# Side-chain replacements in a nanobody against a CHRD domain-containing protein

The binder covers a surface where histidine-bearing β-strands meet loops containing alanine, valine, proline and threonine. This surface belongs to a CHRD domain-containing protein from Oxalobacteraceae, and the binder is a 116-residue nanobody. All structures and binding effects described here are predicted by a model, and none is an experimental observation.

Target sequence: MTGCGMMEKVGLGGSKPTTTTLSGANEVPAVTTKASGKSTITVADDRTVSGSVIIDDMVATAAHIHRGASGQNGPVMIPLSKTSDKVFSVPANTRLTDAQYADYKAGNLYVNVHSTAHPAGEIRVQLKP

Starting nanobody: QVQLQESGGGLVQAGGSLRLSCAASGNISGIVWMGWYRQAPGKEREFVAGIYRTITAYADSVKGRFTISRDNAKNTVYLQMNSLKPEDTAVYYCAAADFSLPILYWGQGTQVTVSS

The predicted pose of the binder on its target:
């Protein structure tokens, strides 16, 4: 008697999460590593930030969203919370300022993951608007 | 400003041991990671060992021979180097990180020379 409501939600959801890949090649300077990661970090039109980074083949010490263009390093903007052994998540109720959102739209935000061997970062990707 | 002061370098015969120290001073409240790099003549600076809280990491070439430790009360990191080899000859640099900044702080370096 229980209907197909879940199937309708799946079909109407329509959107697949967009993922991007973190790699050592994107660090500045580039890092040779077997580690990788996937990001689902999303910045909404109302400036809210959500999503996670899932890592593979590394032991992480921290993960952050930074301000910086591709090829440049910049300061920490948003520390991510470690939510499991391999997952770092944007904290609840995270919202960008107008200036930070402009940087996002310009491609000037990145996420990276740090390790004890690579304190400045081991894997990185720019957040895509 | 963060200042890093290395000590303990010198000349040692192969098979010997040295202990390097690096004391951090200045505005150190944000320093959460400390470590050692080295640079041999004609080579690029390479990671040797690092410590973040209780988590340590070592370059493969030094695992089992070198041990990093930290005295948080003194804001000092140590590198115990055992079973030294001529290829360990390098300038050893202390480094520190504040994860709110995208850069490492560096010491001036201390020479380690291992004679065969």
């Amino acid at each position: 008697m229980t209907g197909c409501g879940m199937m309708e939600k799946v079909g109407l959801g329509g959107s697949k999460p967009t993922t991007t890949t973190l790699s050592g090649a994107n660090e500045v300077p580039a890092v040779t590593t077997k580690a990788s990661g996937k990001s689902t970090i999303t910045v909404a039109d109302d400036r809210t930030v959500s999503g996670s980074v899932i890592i593979d083949d590394m032991v992480a010490t921290a993960a952050h969203i930074h301000r910086g263009a591709s090829g440049q390093n910049g300061p920490v903007m948003i520390p991510l919370s470690k939510t499991s052994d391999k997952v770092f998540s944007v904290p609840a109720n995270t919202r960008l300022t107008d200036a930070q959102y402009a940087d996002y739209k310009a491609g000037n935000l990145y996420v990276n993951v740090h390790s004890t061997a690579h304190p400045a970062g081991e894997i990185r990707v720019q957040l895509k608007p | 400003q963060v200042q890093l002061q290395e000590s303990g370098g010198g000349l040692v015969q192969a098979g010997g041991s040295l202990r390097l120290s690096c004391a951090a001073s200045g505005n150190i409240s944000g320093i959460v990671w400390m470590g050692w790099y080295r640079q041999a003549p004609g080579k690029e600076r390479e990671f040797v060992a690092g410590i973040y809280r209780t988590i340590t990491a070592y370059a493969d070439s030094v695992k089992g021979r070198f041990t990093i430790s930290r005295d948080n009360a003194k804001n000092t990191v140590y590198l115990q180097m055992n079973s030294l080899k001529p290829e360990d000859t390098a300038v050893y640099y202390c480094a520190a990180a504040d994860f709110s900044l995208p850069i490492l702080y560096w010491g001036q370096g201390t020479q380690v020379t291992v004679s065969s």

Numbering is sequential along each chain, with no antibody scheme applied. In the starting complex, binder W33 in CDR1 hydrogen-bonds to the backbone of target T116 and rests against T116 and P119. Framework F47 lies on target A117. In CDR2, Y52 contacts target T61 and hydrogen-bonds to its backbone, while A57 meets target T116 and A117. In CDR3, F99 covers target A62 and H64, P102 meets target N73 and G74, and L104 leans on target P119.

Every replacement is in the binder. Each mutant is compared with the parent sequence, meaning the best design up to that point.

## A97V

A97V, at the base of CDR3, is computed to be strongly unfavorable. The alanine only grazes target P119, yet with valine the model cannot place the nanobody reliably. A β-branched side chain may crowd this spot or disturb the loop that rises from it. The alanine stays.

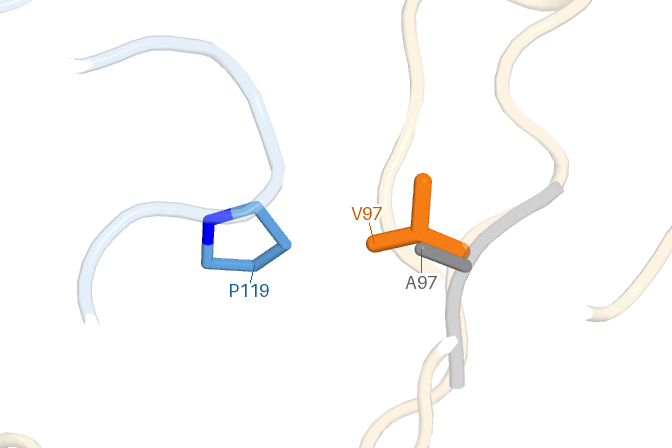
A97V near target P119, with the old side chain in gray, the new one in orange and the target in blue. These views use one predicted model apiece and draw its polar contacts as dashes; some don't hold up in repeat predictions, and the text doesn't count them.

## P102A

The CDR3 mutant P102A is more likely to bind, by the model, and becomes the parent sequence. Proline sits against target N73 and G74, whereas alanine just brushes H66 and G74. Lighter contact does not itself explain the gain, but removing the proline ring may let the loop settle more comfortably.

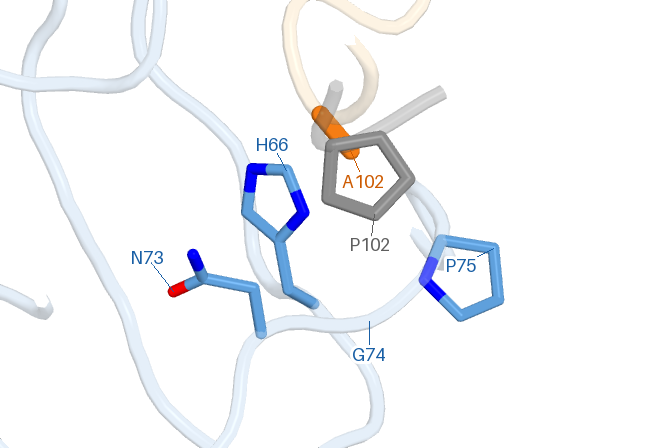
P102A with target H66, N73, G74 and P75.

## S100D

S100D, also in CDR3, is computed to be unfavorable and is set aside. The serine lies at the fringe of target H64, H66, V76 and H114, and the aspartate mutant has no dependable binding mode. A carboxylate is costly to remove from water, and in this sequence it may lack a compensating partner.

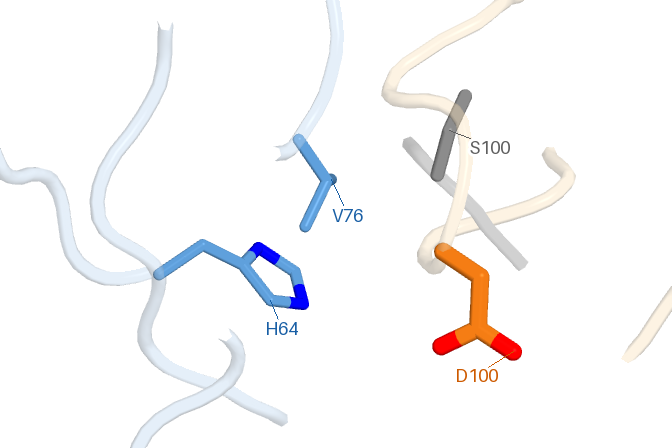
S100D beside target H64 and V76.

## I55L

In CDR2, I55L makes binding more likely by the model and is carried forward. Isoleucine skims target T116, while leucine also lightly reaches V59 and T61. Binder Y52 regains its hydrogen bond to the target T61 backbone, which had lapsed since the starting design. Moving the branch point away from the backbone may help this loop seat itself.

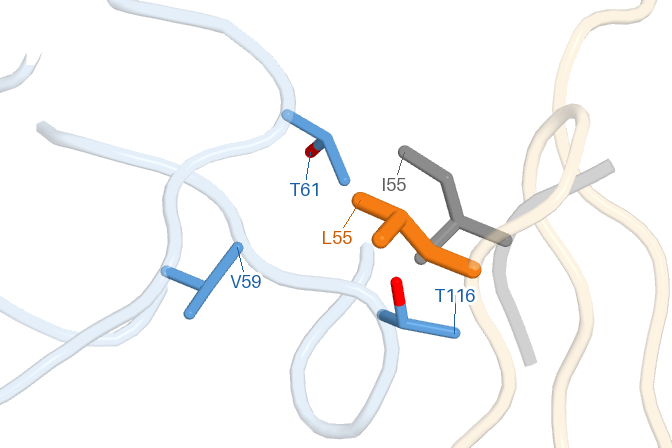
I55L with target V59, T61 and T116.

## G30S+S100D+L104K

G30S in CDR1, combined with S100D and L104K in CDR3, is computed to be favorable, and the mutant becomes the parent sequence. Position 30 makes no lasting target contact before or after. D100 presses against target V76, which serine only grazed. K104 gives up the contact that leucine made with target P119, and binder I103 takes it over.

CDR3 may have rearranged so that lysine faces water and aspartate finds room. No single replacement can be credited, although the earlier S100D mutant shows that the aspartate is not helpful in every background.

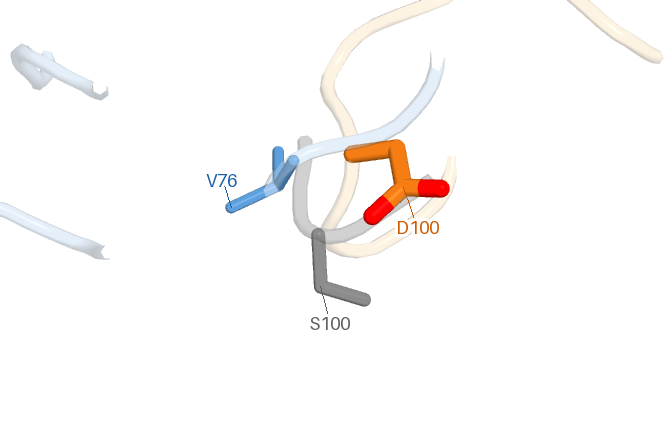
S100D, one replacement in the combined mutant, beside target V76.

## Y52M

The model finds the CDR2 mutant Y52M much less likely to bind. Methionine still lies against target T61 but loses the tyrosine's hydrogen bond to that backbone. Binder L55, by now resting on target V59, also loses its contact. The rigid ring and its hydroxyl plausibly steady this edge of the interface, and tyrosine is retained.

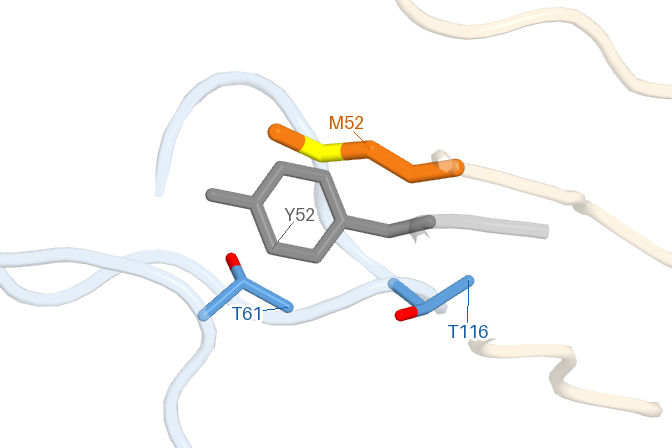
Y52M near target T61 and T116.

## G50L

G50L, at the start of CDR2, is computed to be highly unfavorable. Glycine makes only marginal contact with target T116, and the leucine mutant yields no trustworthy complex. The absence of a side chain probably leaves space needed by the target loop or by neighboring binder residues. Glycine is kept.

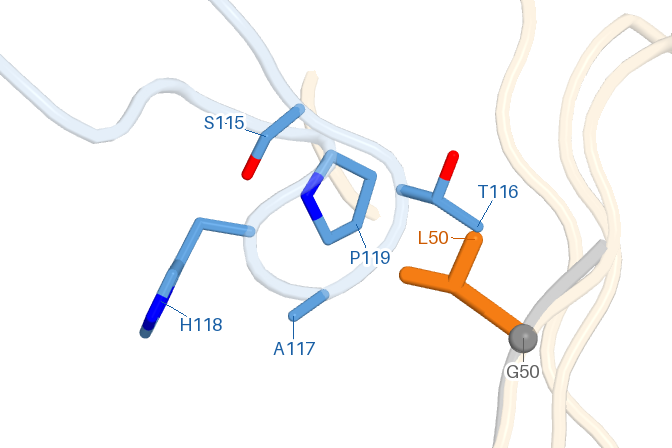
G50L, laid onto the pose of the parent sequence, with target S115, T116, A117, H118 and P119.

## W33V

With W33V in CDR1, the nanobody is far less likely to bind, by the model, so the replacement is dropped. Tryptophan hydrogen-bonds to the target T116 backbone and spreads across T116 and P119. With valine, the placement of the binder becomes uncertain. Valine has neither the indole NH nor the broad ring face, and losing both probably removes an anchor.

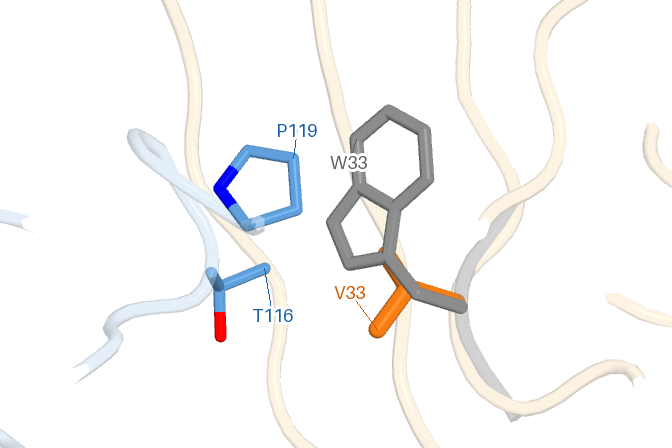
W33V, laid onto the pose of the parent sequence, with target T116 and P119.

## L55Y

L55Y in CDR2 is computed to be strongly unfavorable in this parent sequence, and leucine remains. Both side chains rest on target V59, but the mutant loses the hydrogen bond from binder Y52 to the target T61 backbone. The larger ring may nudge its neighbor out of bonding position.

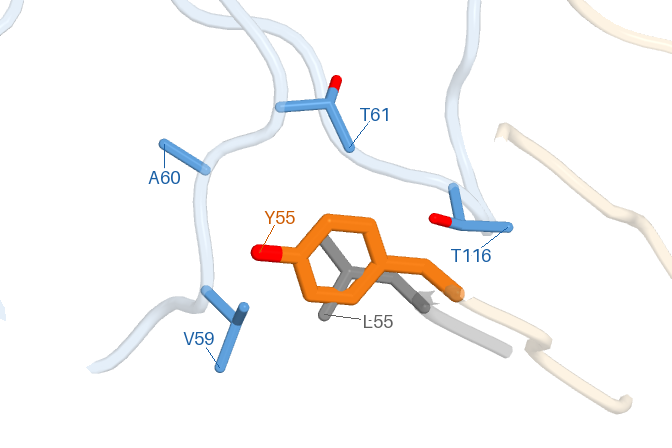
L55Y with target V59, A60, T61 and T116.

## L101F

L101F in CDR3 is more likely to bind, by the model, and gives the new parent sequence. Leucine contacts target H114 and shares a main-chain hydrogen bond with target A120. Phenylalanine gives up that bond but extends over A62, H64 and H114. Binder D100 also gains contact with target P75 and a hydrogen bond to the V76 backbone. A flat aromatic ring plausibly suits this patch of alanine and histidines, and may help position the adjacent aspartate.

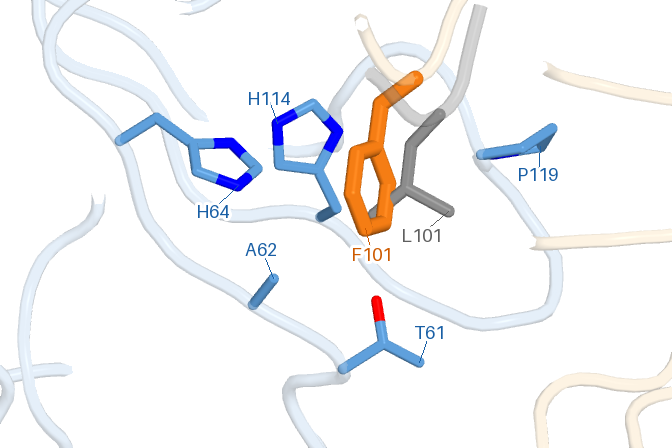
L101F with target T61, A62, H64, H114 and P119.

## T56Y

The CDR2 replacement T56Y is computed to be roughly neutral and is not adopted. Threonine and tyrosine both do no more than brush target T116, so the added ring appears to find no useful surface.

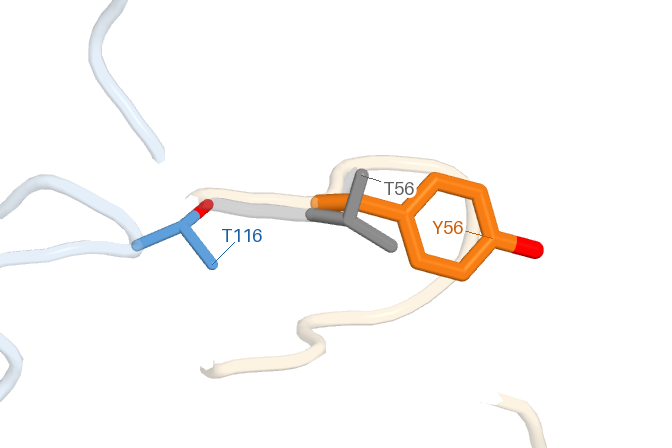
T56Y near target T116.

## A57H

A57H, at the next CDR2 position, leaves the nanobody less likely to bind, by the model. Histidine meets target T116 and A117 just as alanine does, so the contacts offer no direct explanation. A larger, polar ring may fit poorly where a methyl group suffices. Alanine stays.

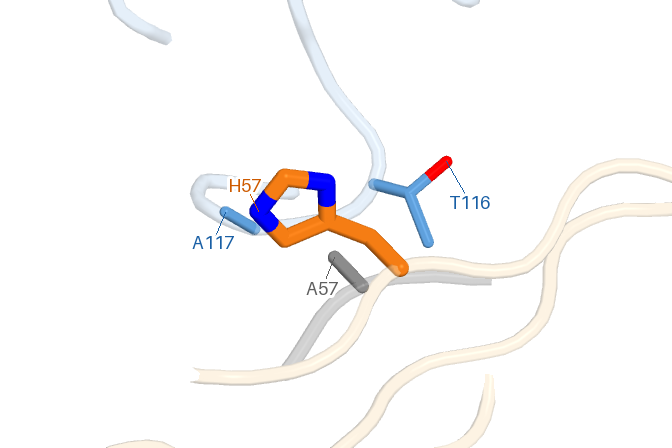
A57H against target T116 and A117.

## I51M

For I51M in CDR2, the predicted likelihood of binding is essentially unchanged. Either hydrophobic residue has only glancing contact with target T116, consistent with a minor role at the interface. The parent sequence keeps isoleucine.

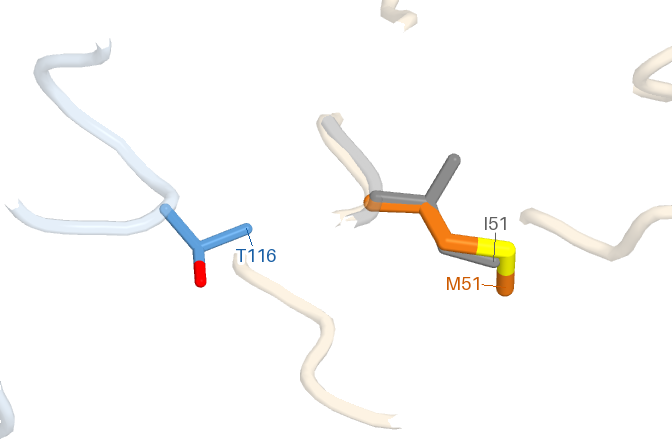
I51M near target T116.

## T56I

T56I makes little computed difference and is not carried forward. Like threonine and tyrosine at this CDR2 position, isoleucine stays at the margin of target T116. Neither the hydroxyl nor extra nonpolar bulk seems to matter much here.

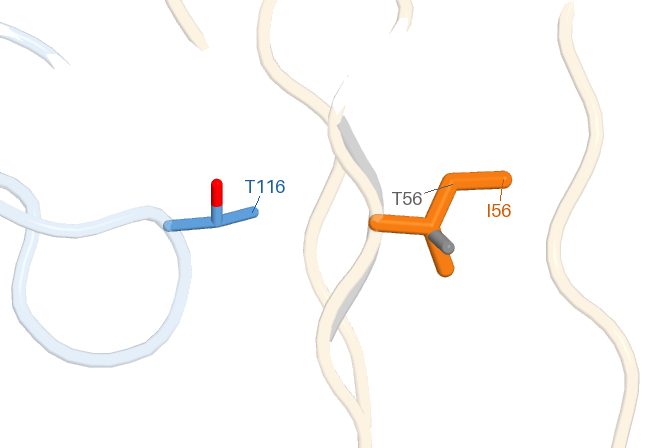
T56I near target T116.

## L55Y in the F101 background

Made again in the parent sequence that now contains F101, L55Y is computed to be about neutral, and leucine is retained. Tyrosine preserves the CDR2 contact with target V59 and adds T61. In this parent sequence, binder Y52 already lacks its hydrogen bond to target T61. That may be why a replacement that was so costly before is now tolerated.

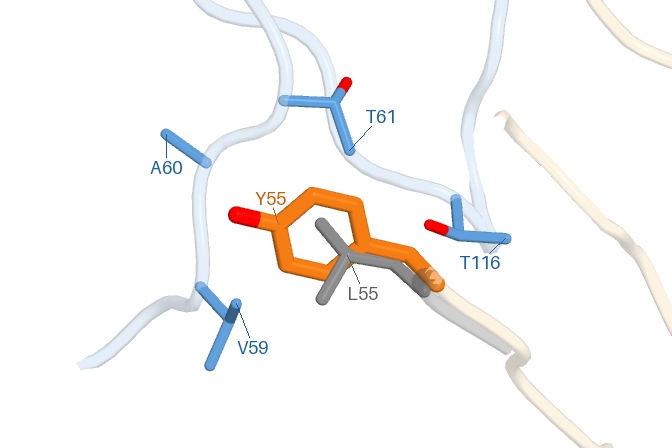
L55Y in the F101 background, with target V59, A60, T61 and T116.

## G50V+Y52G+F101L

G50V and Y52G in CDR2, together with F101L in CDR3, produce a mutant far less likely to bind, by the model. In the parent sequence, G50 skirts target T116, Y52 rests on T61, and F101 covers A62, H64 and H114. The mutant has no reliable docked arrangement and is discarded. Added bulk at position 50 and the loss of the rings each resemble changes disfavored in earlier comparisons, but their shares cannot be separated.

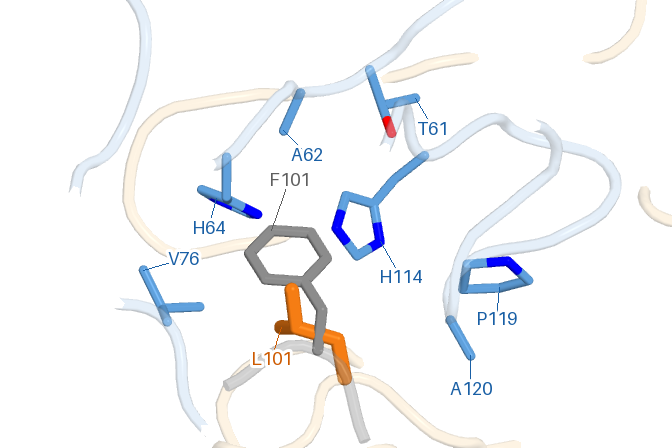
F101L, one replacement in the combined mutant, with target T61, A62, H64, V76, H114, P119 and A120.

## Y52L

Y52L in CDR2 is computed to be unfavorable, and tyrosine stays. Both residues lie against target T61, so a lost contact does not account for the result. Since the tyrosine makes no hydrogen bond to the target in this parent sequence, its shape probably matters as well. That reading also fits the methionine mutant.

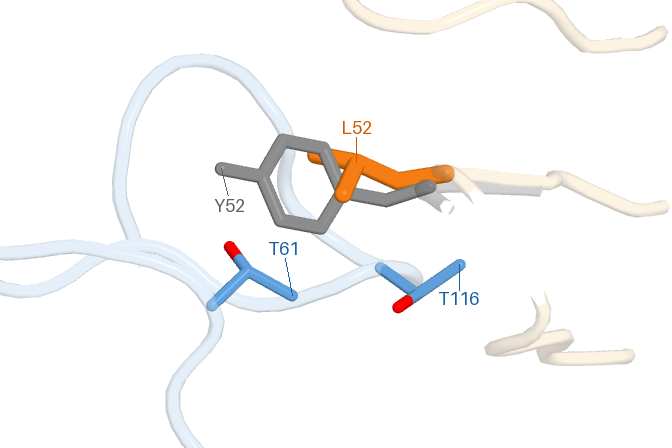
Y52L near target T61 and T116.

## Final design

The best design is the L101F mutant, which carries G30S+I55L+S100D+L101F+P102A+L104K relative to the starting nanobody. By the model it is far more likely to bind than the start, and its interface is predicted with confidence.

Final sequence: QVQLQESGGGLVQAGGSLRLSCAASGNISSIVWMGWYRQAPGKEREFVAGIYRTLTAYADSVKGRFTISRDNAKNTVYLQMNSLKPEDTAVYYCAAADFDFAIKYWGQGTQVTVSS

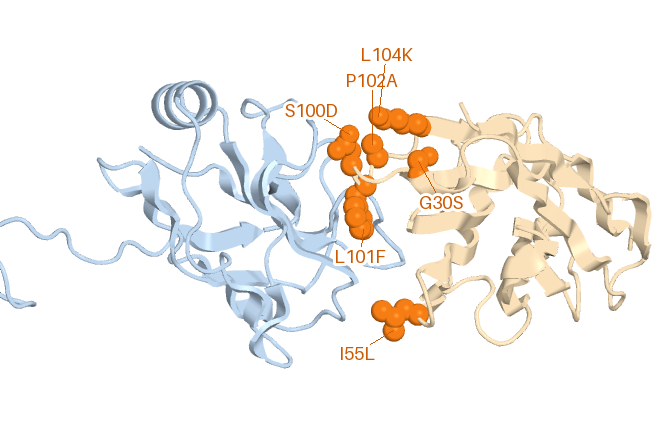
The final complex, with the target in pale blue, the binder in pale orange and side chains that differ from the start as orange spheres.

## What the predictions favor on this target

At the target loop containing T116, A117 and P119, the predictions favor a binder tryptophan at position 33, which combines a broad ring with a backbone hydrogen bond. Binder F47 and I103 supply nonpolar contact with target A117 and P119, respectively, although neither was varied. Small residues are preferred nearby: G50, A57 and A97.

Along target V59 and T61, the model favors tyrosine at binder position 52 and leucine at 55. Tyrosine at 55 is tolerated in one background and strongly disfavored in another. Over target A62, H64 and H114, phenylalanine is preferred to leucine at binder position 101, and alanine is preferred to proline beside it at 102. Binder D100 engages target P75 and V76 in the final design, but is computed to be unfavorable when introduced alone into an earlier sequence.

The replacements tried at binder positions 51 and 56 make little predicted difference. The changes to avoid, by the model, are added bulk at positions 50, 57 and 97 and aliphatic side chains in place of the rings at 33, 52 and 101.